Mutational analysis of an antibody Fv designed against a bacterial glutaredoxin

Target, bacterial glutaredoxin: MTPKIEVYTTKTCPYCVRAKALLKSRSIAFQEITIDPNDDLQWDALERRSGMQTVPQIFVDGKILGGYTDLADLDARDRLESLKAG

Starting Fv: VH: QVQLVESGGGVVRPGRSLRLSCAASGFTISNFSMNWVRQAPGKGLEWVAYILPNVNLKTYRDSVKGRFTISRDDSKNTLYLQMNSLRTEDTAVYYCAREPMLFRLDEDSEYGLSVWGLGTTVTVSS VL: DIVMTQSPLSLSVTPGEPASISCRSSQSLVHSDGKSLLDWYLQKPGHSPQLLIYLASNRASGVPDRFSGSGSGTEYTLKISRVEAEDVGVYYCMQNGKDPLTFGQGTKLEIK

All structures and effects described here were predicted by computation, and none was tested experimentally.

The first step introduced H:S33Y in CDR-H1 (H: and L: mark the binder's heavy and light chains, target residues have no prefix, and each chain is numbered sequentially). The predicted result was improved binding. The serine had made no steady contact, whereas the larger tyrosine reached L74 and R79, probably filling unused space. H:L57 also gained contact with S82. This variant became the parent sequence, the best design so far and the basis for comparison.

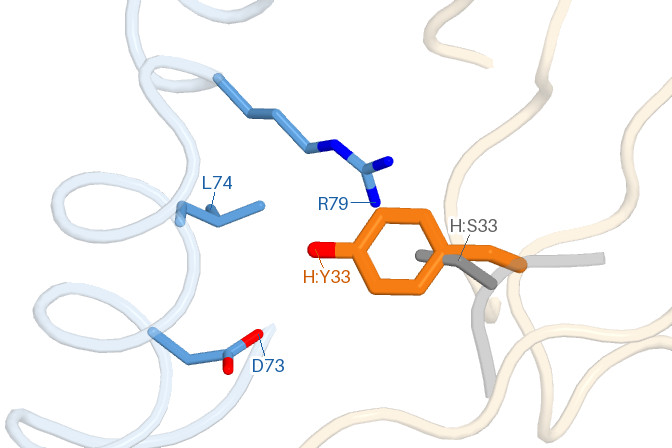
H:S33Y is shown with the old side chain in gray, the new one in orange, and target residues D73, L74 and R79 in blue. Each close-up shows one of several predicted models, with close polar atoms joined by dashes; the description keeps to bonds found in a majority of the models.

The H:L57F variant was expected to bind more weakly than the parent sequence. This CDR-H2 leucine had nestled among P3, V60, S82 and L83. A rigid ring may fit that largely nonpolar patch poorly, but the variant could not be placed reliably enough to tell.

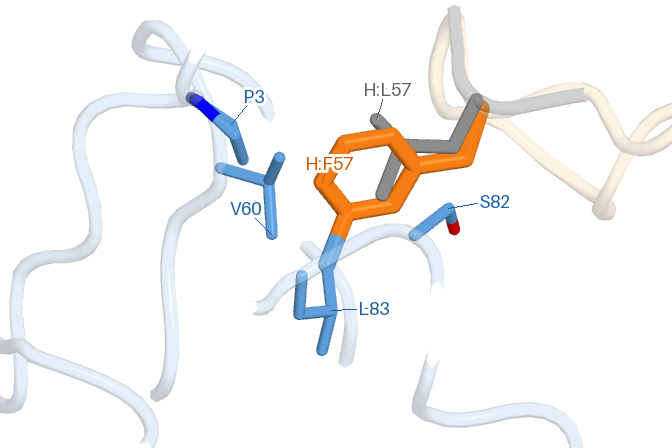
H:L57F is shown with target residues P3, V60, S82 and L83.

In CDR-H3 and CDR-L3, H:F103S + L:K98H was predicted to strengthen binding greatly. The phenylalanine had lain against T69, A72 and D73, while the serine hydrogen-bonded to D70, and a small hydroxyl group plausibly suits this acidic helix face better. L:H98 gave up the lysine's salt bridge and only grazed D78. Elsewhere, L:H31 gained a hydrogen bond to D73, and H:Y33 exchanged its packing for a hydrogen bond to R79. Neither mutation could be credited alone, and both were carried forward.

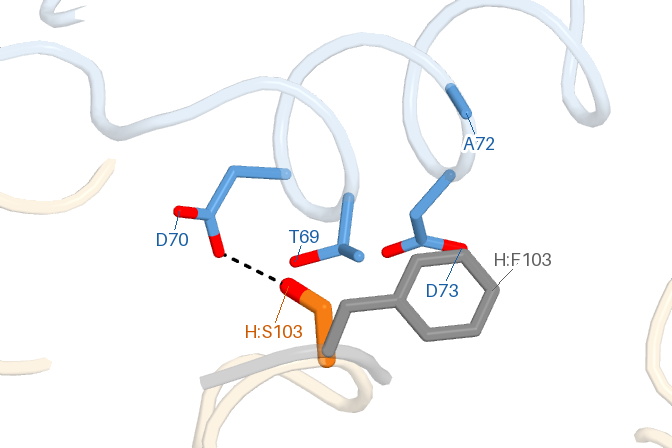
H:F103S is shown with target residues T69, D70, A72 and D73.

When the binder took on L:H31W in CDR-L1, the modelled result was a large loss of binding. Tryptophan rested against D73 and A76 but lacked the histidine's hydrogen bond to D73. New interactions of H:E99 and L:N96 with R77 apparently did not compensate.

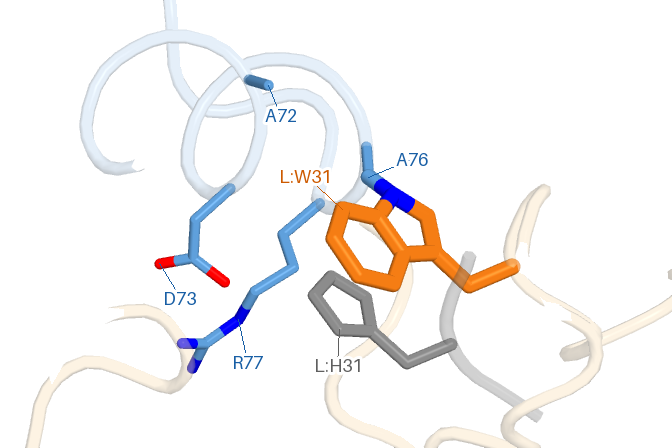
L:H31W is shown with target residues A72, D73, A76 and R77.

The L:H31T variant was expected to bind far more weakly than the parent sequence. Threonine touched A76 but no longer reached D73, and a backbone hydrogen bond between L:N96 and R77 disappeared. Losses with both a larger and a smaller residue suggested that the histidine's bond to D73 mattered.

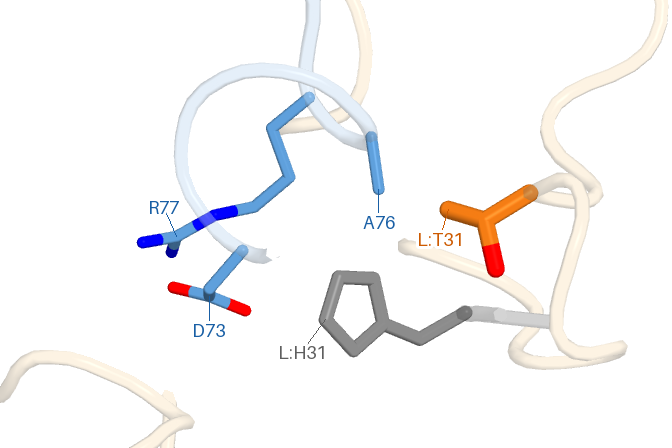
L:H31T is shown with target residues D73, A76 and R77.

In the same loop, L:H31K + L:S32T was predicted to weaken binding. Despite its positive charge, the lysine lay against A76 and did not pair with D73. The threonine lost the serine's marginal contact with A76, and the hydrogen bond from H:Y33 to R79 gave way to packing. Losing D73 was again a plausible cause, although the two mutations were not separated.

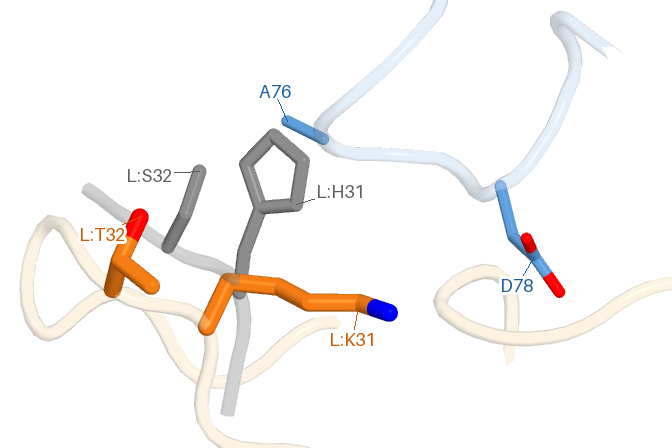
L:H31K + L:S32T is shown with target residues A76 and D78, with the old binder laid onto the new pose.

With H:Y50W in CDR-H2, the computed result was a large loss of binding. The tyrosine had both packed against R79 and hydrogen-bonded to it, while tryptophan kept only the packing. The hydroxyl, which can accept a hydrogen bond from arginine, therefore appeared important.

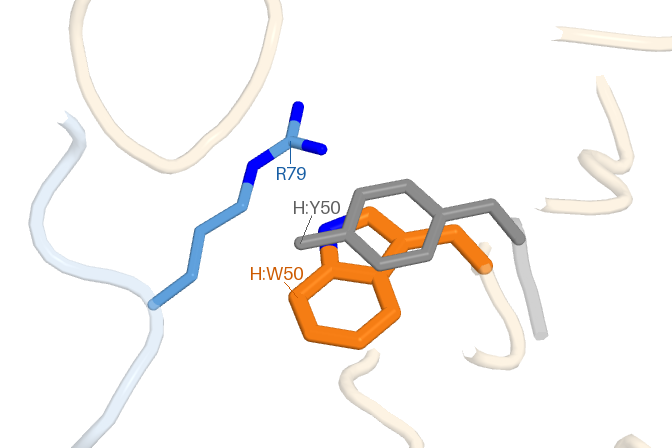
H:Y50W is shown with target residue R79.

The L:H31N + L:L101W variant was expected to bind much more weakly than the parent sequence. Asparagine hydrogen-bonded to the backbone of A76 in place of D73. The CDR-L3 tryptophan pressed against R79, which the leucine had only brushed. H:Y33 and H:Y50 lost their hydrogen bonds to R79, as did H:N54 to the I64 backbone. The added bulk may have disturbed the arginine's partners, but either mutation could have been responsible.

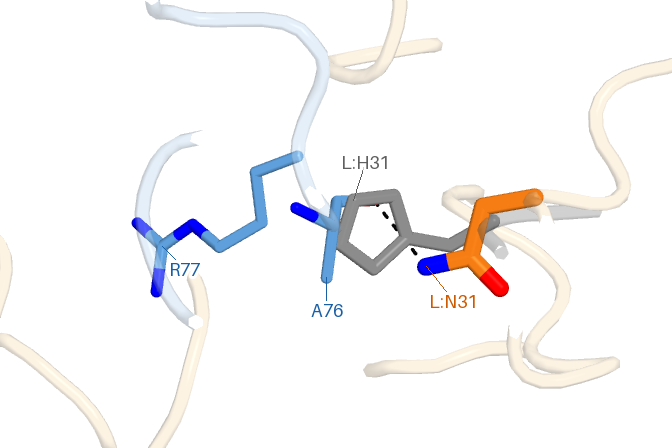
L:H31N is shown with target residues A76 and R77, with the old binder laid onto the new pose.

Across CDR-H3 and CDR-L1, H:E99M + L:L37H was predicted to weaken binding sharply. The glutamate had made only slight contact with R77 and R79, but methionine removed a negative charge near both. L:H37 kept the leucine's packing on R77 and added a hydrogen bond, while L:H31 lost D73 and L:N96 lost its backbone bond to R77. The missing charge or the rearranged bonds could each have contributed.

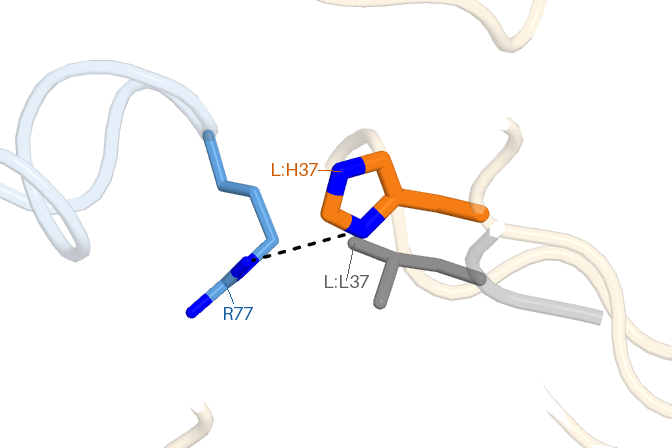
L:L37H is shown with target residue R77.

When the next step introduced H:Y50R, the predicted result was a large loss of binding. The tyrosine's hydrogen bond and packing were replaced by a positive charge close to R79, which probably repelled it.

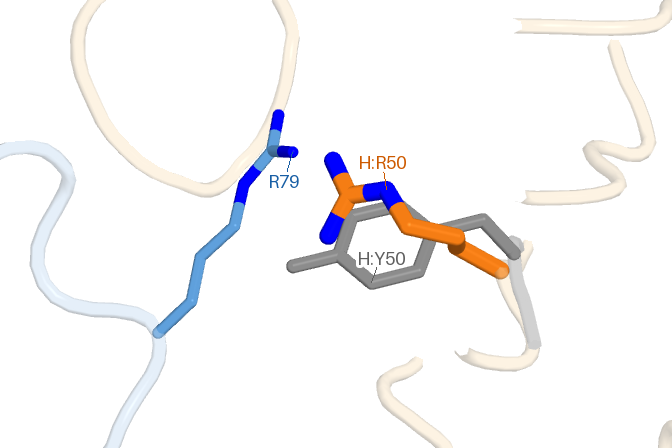
H:Y50R is shown with target residue R79.

The H:Y50W + H:V55I variant was expected to bind far more weakly than the parent sequence. Tryptophan again lacked the hydrogen bond to R79, while isoleucine kept the valine's contacts with V60, K63 and L65. Because H:Y50W alone had been so costly, this step said little about the isoleucine beyond its failure to rescue the design.

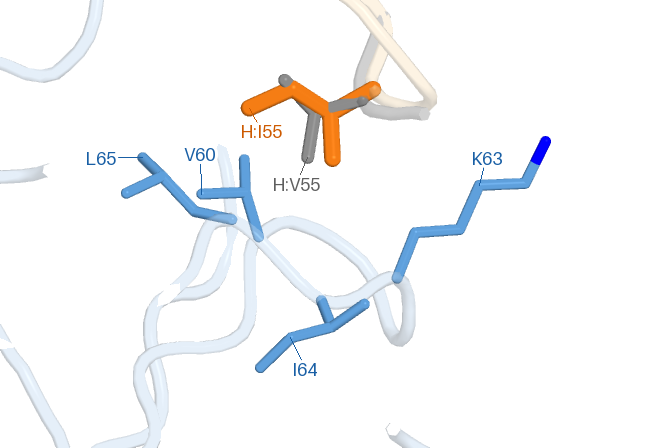
H:V55I is shown with target residues V60, K63, I64 and L65.

In CDR-L3, L:D99E was predicted to weaken binding. The aspartate had formed a salt bridge with R79, whereas glutamate only skimmed R77, D78 and E81. H:Y33 and H:Y50 also lost their hydrogen bonds to R79. As the charge was unchanged, the extra methylene probably put the carboxylate out of position.

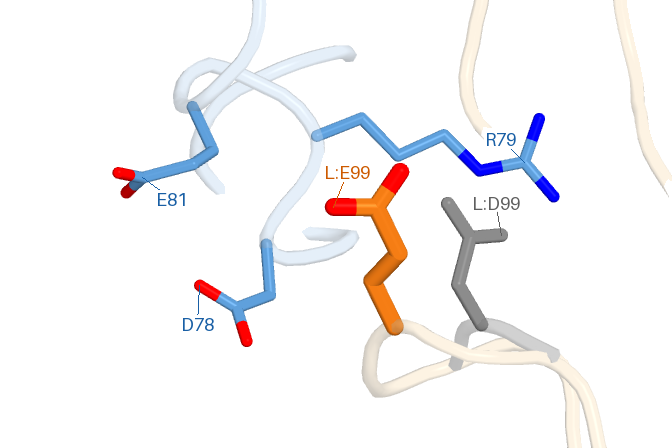
L:D99E is shown with target residues D78, R79 and E81.

With H:V55F in CDR-H2, the modelled result was a large loss of binding. The valine had sat against the strand residues V60, K63 and L65. Phenylalanine may be too bulky there, but no dependable structure emerged to show the cause.

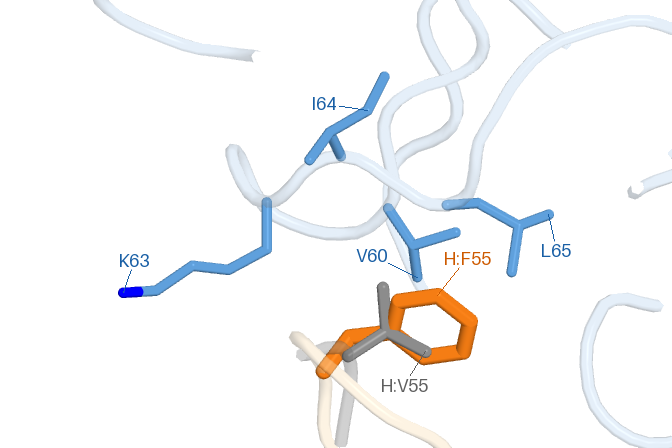
H:V55F is shown with target residues V60, K63, I64 and L65, with the variant laid onto the earlier design's pose.

The L:G97W variant was expected to bind more tightly than the parent sequence. The CDR-L3 glycine had scarcely reached A76 and R77, whereas tryptophan packed against both, probably burying more of the helix surface. H:L102 gained contact with D73 and L:H98 with R77, while L:H31 and L:L37 lost their packing on D73 and R77, respectively. The hydrogen bond from L:H31 to D73 survived, and the mutation was carried forward.

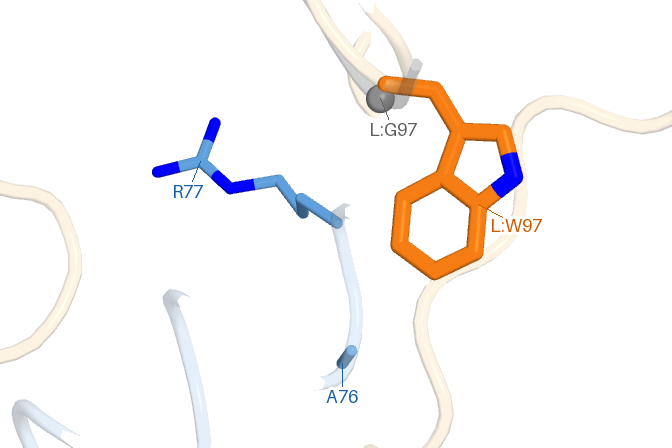
L:G97W is shown with target residues A76 and R77.

In CDR-H2, H:Y50Q was predicted to weaken binding greatly. The variant's placement on the target was too uncertain to assign contacts. Glutamine can form hydrogen bonds, but it presumably could not replace the ring and hydroxyl with which tyrosine had held R79.

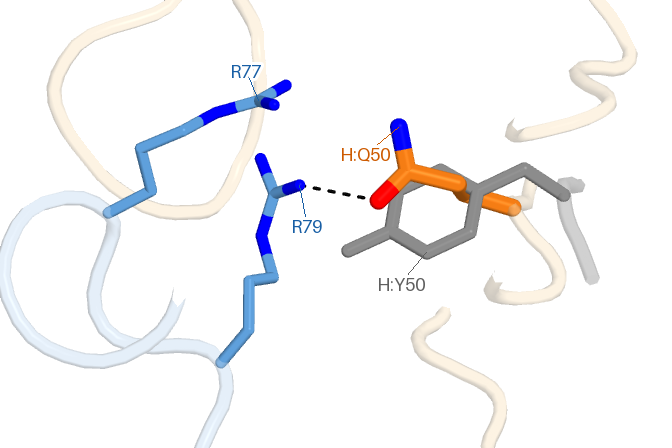
H:Y50Q is shown with target residues R77 and R79.

The best design overall carried H:S33Y + H:F103S + L:G97W + L:K98H. Its interface was modelled with confidence, and it was predicted to bind far better than the starting Fv.

Final Fv: VH: QVQLVESGGGVVRPGRSLRLSCAASGFTISNFYMNWVRQAPGKGLEWVAYILPNVNLKTYRDSVKGRFTISRDDSKNTLYLQMNSLRTEDTAVYYCAREPMLSRLDEDSEYGLSVWGLGTTVTVSS VL: DIVMTQSPLSLSVTPGEPASISCRSSQSLVHSDGKSLLDWYLQKPGHSPQLLIYLASNRASGVPDRFSGSGSGTEYTLKISRVEAEDVGVYYCMQNWHDPLTFGQGTKLEIK

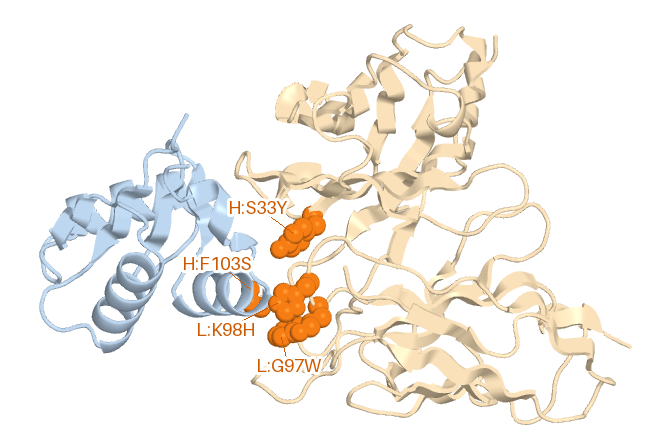
The final complex is shown with the target in pale blue, the binder in pale orange, and side chains that differ from the start as orange spheres.

The predictions favored a binder that surrounded R79 with well-placed polar partners: tyrosines at H:33 and H:50, asparagine at L:96 and aspartate at L:99. Along the neighboring helix, they favored histidine at L:31 for D73 and tryptophan at L:97 over A76 and R77. D70 was met by the charge of H:R104 and the hydroxyl of H:S103, the latter favored only as tested together with L:H98. Aliphatic side chains covered the nonpolar patches, with H:L52 and H:M101 on L74, H:V55 on V60 and L65, and H:L57 on L83. The predictions disfavored phenylalanine at H:55 or H:57, positive charge beside R79, a longer acid at L:99, and every replacement tried for H:Y50 or L:H31.